Q: Which surface of the target does this nanobody cover?

A: A patch of loops and neighbouring helices on a family 19 glycoside hydrolase from Hyphomicrobiales. Structures and outcomes here are all computed, not measured.

Q: The target sequence is: MNMYLGDTRLLIEAGRERGLLRNQMAYVLATSYHETAHTMKPINEMGGEKYLRSKKYWPYIGRGYVQITWSENYVKAGKVLGVDFVSKPELLLKPEYAAPIIIAGMVEGWFAGDDKA

The starting nanobody is: QVQLVETGGGLVQAGGSLRLSCVASGGTSSIEVMGWFRQAPGKERDFVAGIEWRDGSSYYQDSVKGRFTISRDNAKNTVYLQMNSLKPEDTAVYYCKAQTDPPGRSFGPRSVWGRGTLVTVSS

Structure prediction before any mutation:
């Protein structure tokens, strides 16, 4: 893994600060790489405006390294950081917000990602 | 799980054409959007074109508009990229992507990637 690709070091530092286990960190990095088209930068889900407006979760479309989606999850993320992502959803495209969110999700068990263990 | 296999890459002269194919298999009913990305040596993987699986609406990176066409054949679970008027800067490994919606209110759409197919455009 290229440690200098996109926000890889930022994610590693954020995970270490929160005490992620090695397998949790590996999941965060692999998921981020996979879901961001190998850029390791927070992005929107793919789709045109018509498609995105048709989703039941519109306008709270997939954003960030982990593609956080649905108003309920935007609220949950907002509570973690004291940020109103419901009013300003585009903030989830900024690494300073997106990185703590995927890390908090691992710590708090949001992803059911440990079901692979 | 959805699997994607790209074919159709190769060596072509500038100004030439190629058609890429991507066959999807496995749980394909969950596919919502398909697309093509490319990665040139030393560069980030970039979006090229996408297509909504249900209605066929398509989207393109500006640099390929008018030269590339994405299309689908739902009966064959296949997406195509017709590449015309190829330029040396189109040289890249081309990757097929499927975006799927998991059931329920879990965190959002998931990506599935193919292994890639190499396109080399010589001047």

Numbering runs sequentially along each chain, without an antibody scheme. In CDR3, binder Pro109 rests on target Glu45, and binder Ser111 hydrogen-bonds to target His34 and Glu35. What is the expected effect of P109G with S111E?

A: Binding is expected to fall sharply. Gly109 gains a backbone hydrogen bond to target Glu35, but Glu111 puts a negative charge beside that same acid. Repulsion and a floppier loop could both contribute.

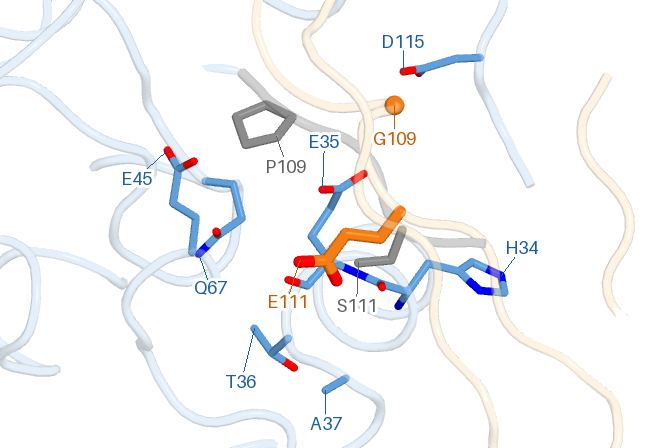
S111E and P109G near target His34, Glu35 and Glu45, with old side chains gray, new ones orange and target residues blue. Dashes in these pictures mark polar contacts in a single prediction; the text goes by what most predictions agree on, which may be fewer bonds.

Q: Binder Glu32 in CDR1 contacts target Tyr51 and pairs with Lys55, while binder Phe107 in CDR3 packs against target Val66, Ile68, Asn73, Trp110 and Phe111. Assuming E32Y and F107W, is binding predicted to drop?

A: Yes, steeply, and no reliable pose emerges. Losing the salt bridge or crowding in a larger ring might be responsible.

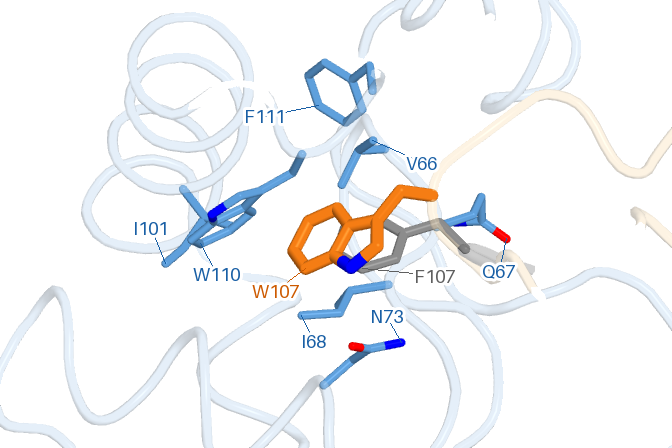
F107W among target Val66, Ile68, Asn73, Trp110 and Phe111.

Q: Binder Ser57 in CDR2 has no lasting target contact. Could S57N boost affinity?

A: Predicted binding stays about level. Asn57 also makes no steady contact, which probably explains the indifference. The starting design remains the incumbent, the best so far.

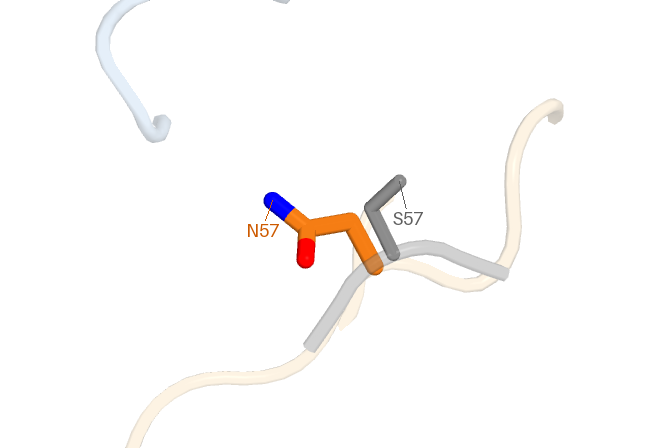
S57N, with no target residue close enough to draw.

Q: Binder Arg110 in CDR3 only grazes target Glu35. Is R110A favourable or unfavourable?

A: Strongly unfavourable in the prediction, with no dependable placement. So faint a contact does not explain this; arginine may support the loop's shape or complement nearby acids.

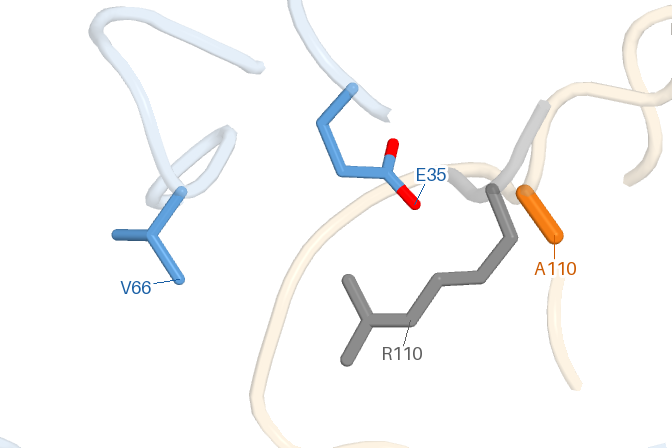
R110A near target Glu35 and Val66.

Q: Binder Asp101 in CDR3 forms a salt bridge with target Lys55, and binder Phe107 occupies its largely hydrophobic patch. Do D101R and F107D make the binder less effective?

A: Yes, it is predicted to be less effective. Arg101 packs against and hydrogen-bonds to target Tyr57, but Asp107 sits near the like charge of target Asp114. Binder Arg105 also loses target Trp70, Glu72 and Asn73. The acid at 107 is a plausible cause, though the substitutions are not separated.

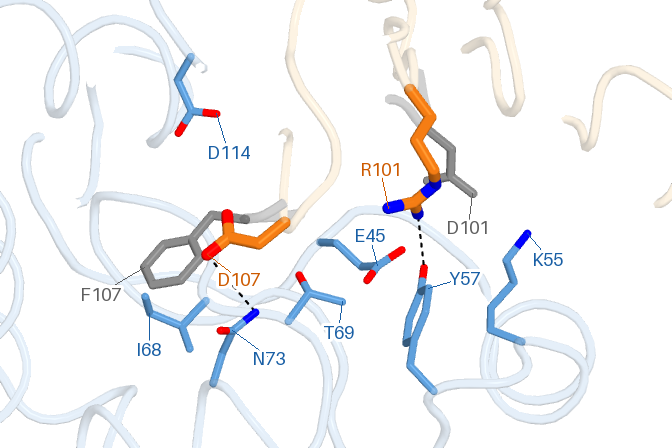
F107D and D101R, with target Lys55, Tyr57, Asn73 and Asp114.

Q: What is the expected effect of F107L alone, replacing the ring that lies against target Val66, Ile68, Asn73, Trp110 and Phe111?

A: It is expected to enhance binding, and this variant becomes the incumbent. Leu107 makes a backbone hydrogen bond to target Trp70, and binder Pro109 gains packing on target Thr69, although binder Gly108 loses its bond to target Gln67. A smaller hydrophobic side chain may let the loop settle better.

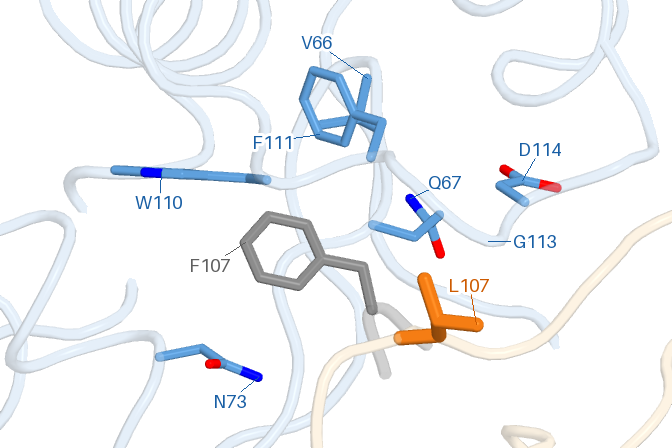
F107L near target Val66, Asn73, Trp110 and Phe111.

Q: Binder Gln99 in CDR3 packs against and hydrogen-bonds to target Glu45 and Met46; binder Leu107 bonds to target Trp70. Assuming Q99P and L107F, is binding predicted to drop?

A: Yes, greatly, with no trustworthy pose. Phenylalanine was compatible with a pose earlier, so suspicion falls on proline, which cannot replace glutamine's hydrogen bonds and constrains the backbone.

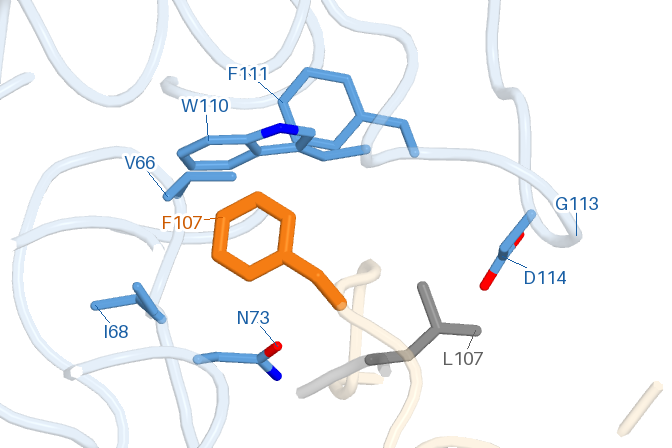
L107F near target Val66, Ile68, Trp110 and Phe111.

Q: Binder Glu52 in CDR2 touches target Tyr51 and bonds to the Gly48 backbone, while binder Asp101 pairs with target Lys55. Could E52V with D101R boost affinity?

A: Yes, the prediction improves, and both enter the incumbent. Val52 keeps the packing on target Tyr51. Arg101 forms a salt bridge with target Glu45 and packs against and hydrogen-bonds to Tyr57, despite lying near the positive Lys55. Binder Leu107 loses its bond to target Trp70. Valine may suit the aromatic neighbour, and arginine's reach may offset the repulsion, but neither can be credited alone.

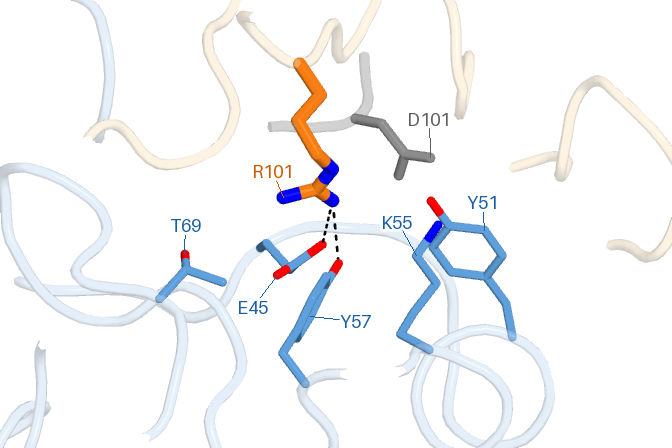
D101R among target Glu45, Tyr51, Lys55 and Tyr57.

Q: Binder Gln99 holds target Glu45 and Met46, and binder Ser111 bonds to target His34 and Glu35. Is Q99W with S111Q favourable or unfavourable?

A: Very unfavourable, as modelled, and the binder cannot be placed reliably. Both substitutions enlarge residues that make close hydrogen bonds, so crowding at either is plausible.

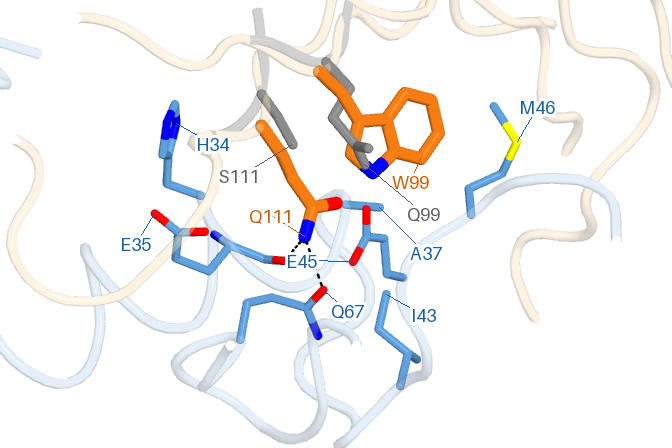
S111Q and Q99W, with target His34, Glu35, Glu45 and Met46.

Q: Binder Pro103 in CDR3 has no steady contact, whereas binder Gln99 bonds to target Glu45 and Met46. Do Q99I and P103Y make the binder less effective?

A: Yes, far less in the prediction, which yields no convincing pose. Isoleucine lacks glutamine's hydrogen-bonding amide, as do proline and tryptophan, though removing Pro103 could also unsettle the loop.

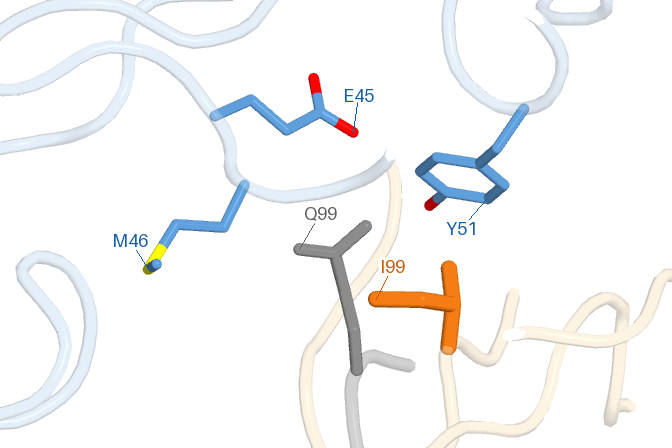
Q99I beside target Glu45, Met46 and Tyr51.

Q: Binder Gly35 at the end of CDR1 brushes target Met46. Binder Tyr59 in CDR2 lies over target Gly47 and Gly48, bonding to the Gly47 backbone. What is the expected effect of G35Y with Y59R?

A: Binding is expected to diminish greatly, and the pose is uncertain. A ring at 35 may not fit, and arginine may cover the exposed glycine backbone less well than tyrosine.

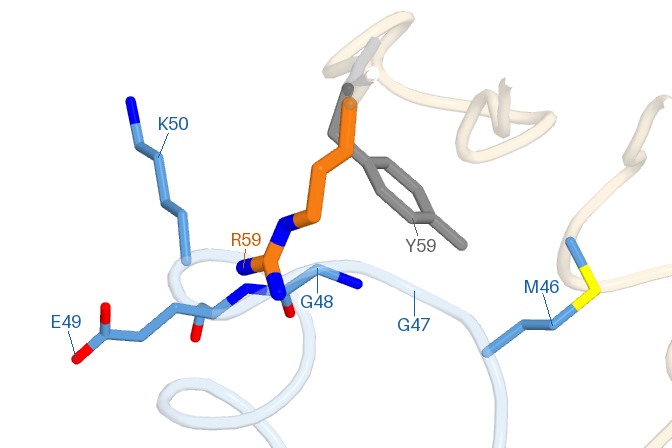
Y59R near target Met46, Gly47 and Gly48, with the variant laid onto the earlier design's pose.

Q: In the incumbent, binder Arg110 packs against target Glu35 and bonds to the Val66 backbone. Assuming R110I, is binding predicted to drop?

A: Yes, it is predicted to drop. Ile110 hardly reaches target Glu35, and binder Arg105 loses target Trp70, Glu72 and Asn73. Like alanine, isoleucine lacks the long, charged side chain that may hold this loop in position.

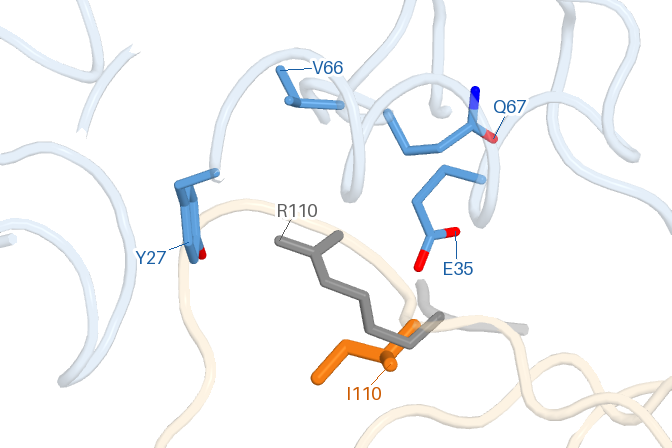
R110I near target Glu35, Val66 and Gln67.

Q: Binder Val52 rests against target Tyr51. Could V52I boost affinity?

A: Predicted binding is about unchanged, so valine stays. Ile52 touches target Gly47 as well as Tyr51, suggesting room for an extra carbon but little reward for it.

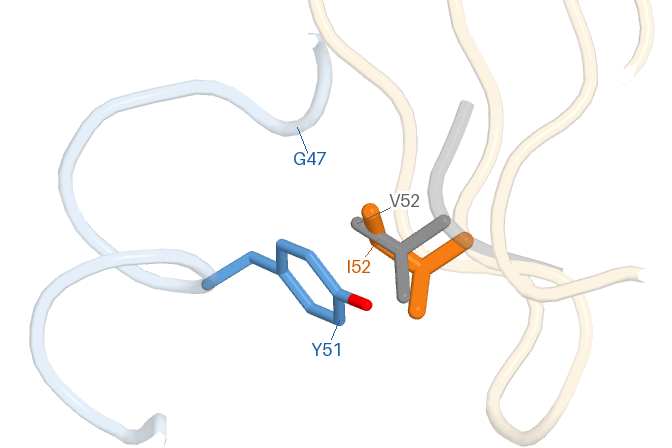
V52I beside target Gly47 and Tyr51.

Q: In CDR3, binder Ser106 lightly touches target Asn73 and Trp110, and binder Gly108 skims target Gln67 and Thr69. Is S106D with G108Y favourable or unfavourable?

A: It is predicted to be highly unfavourable. Both new residues make only glancing contacts, and binder Arg110 loses target Glu35 and Val66. Tyrosine may distort a turn that needs glycine, or aspartate may be unwelcome near the target's acids.

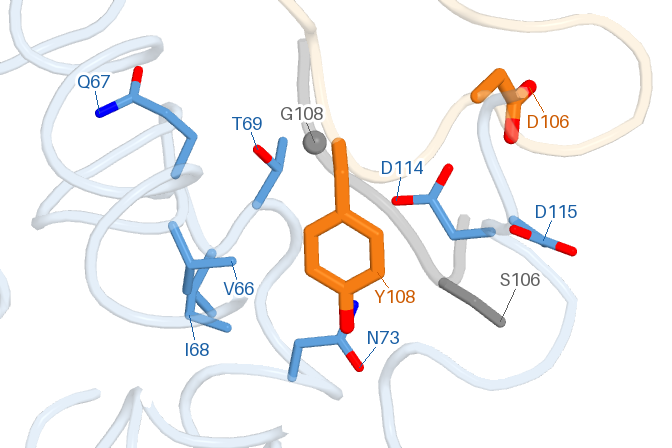
G108Y and S106D, with target Val66, Gln67, Thr69 and Asn73.

Q: Binder Gly35 has just its faint contact with target Met46. Does G35N make the binder less effective?

A: Yes, much less, by prediction. Asn35 finds no steady partner, and binder Val33, Lys97 and Gln99 all lose their packing on target Met46. Glycine probably leaves the space that the methionine needs.

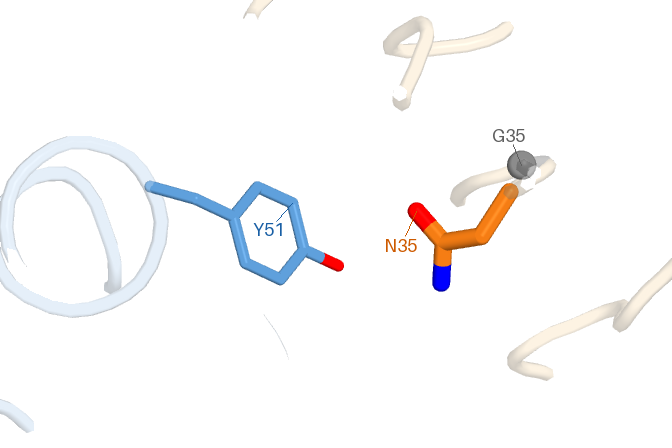
G35N near target Tyr51, with the old binder laid onto the new pose.

Q: What is the expected effect of G35I, a hydrophobic substitution at that same glycine beside target Met46?

A: A large loss of binding is expected, without a credible pose. Since polar and hydrophobic side chains both fare badly, bulk is the likely problem.

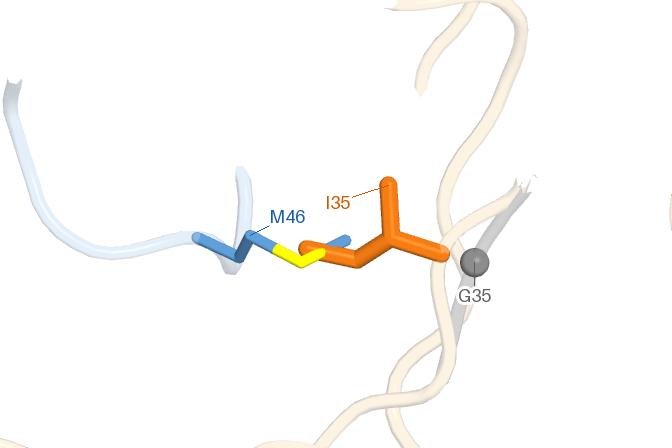
G35I beside target Met46, with the variant laid onto the earlier design's pose.

Q: Binder Tyr59 covers target Gly47 and Gly48, and binder Leu107 now packs against target Phe111. Assuming Y59G and L107K, is binding predicted to drop?

A: Yes, heavily, and no placement is reliable. Glycine removes the ring's packing and hydrogen bond, while lysine brings charge to a hydrophobic contact. Either could account for it.

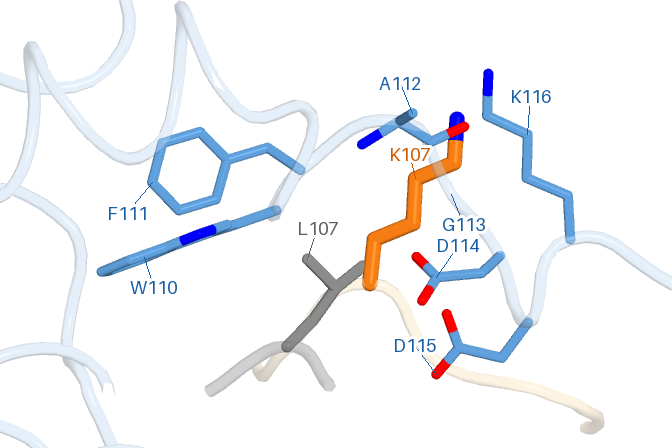
L107K near target Trp110, Phe111 and Asp114, with the variant laid onto the earlier design's pose.

Q: Which design is best overall?

A: The one carrying F107L, E52V and D101R, predicted to bind far better than the start, with a confidently modelled interface.

Its sequence is: QVQLVETGGGLVQAGGSLRLSCVASGGTSSIEVMGWFRQAPGKERDFVAGIVWRDGSSYYQDSVKGRFTISRDNAKNTVYLQMNSLKPEDTAVYYCKAQTRPPGRSLGPRSVWGRGTLVTVSS

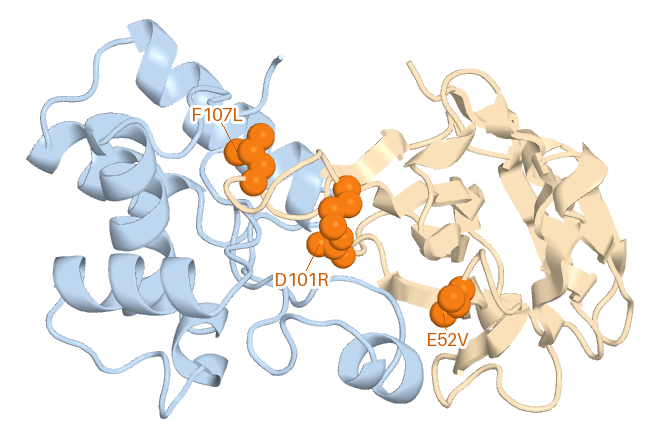
The final complex, with the target pale blue, the binder pale orange and side chains that differ from the start as orange spheres.

Q: What does this target want from a binder?

A: The predictions favor an open seat for target Met46, with glycine at binder position 35 and Val33, Phe37, Phe47, Lys97 and Gln99 around it. Near target Glu45 and Glu35, they favor hydrogen-bond donors and positive charge: binder Gln99, Arg101, Arg110 and the small Ser111. Of these, only Arg110 is changed on its own, so the others are less certain.

At binder 107, leucine is preferred to phenylalanine against target Phe111. Valine or isoleucine at binder 52 suits target Tyr51, and binder Tyr59 covers target Gly47 and Gly48. The model also retains salt bridges from binder Glu32, Glu44 and Arg105 to target Lys55, Lys41 and Glu72, respectively.

The predictions argue most directly against adding a side chain at binder 35 or replacing Arg110. Paired substitutions also caution against charge at binder 107, an acid at 111, bulk at 108, and giving up Gln99 or Tyr59.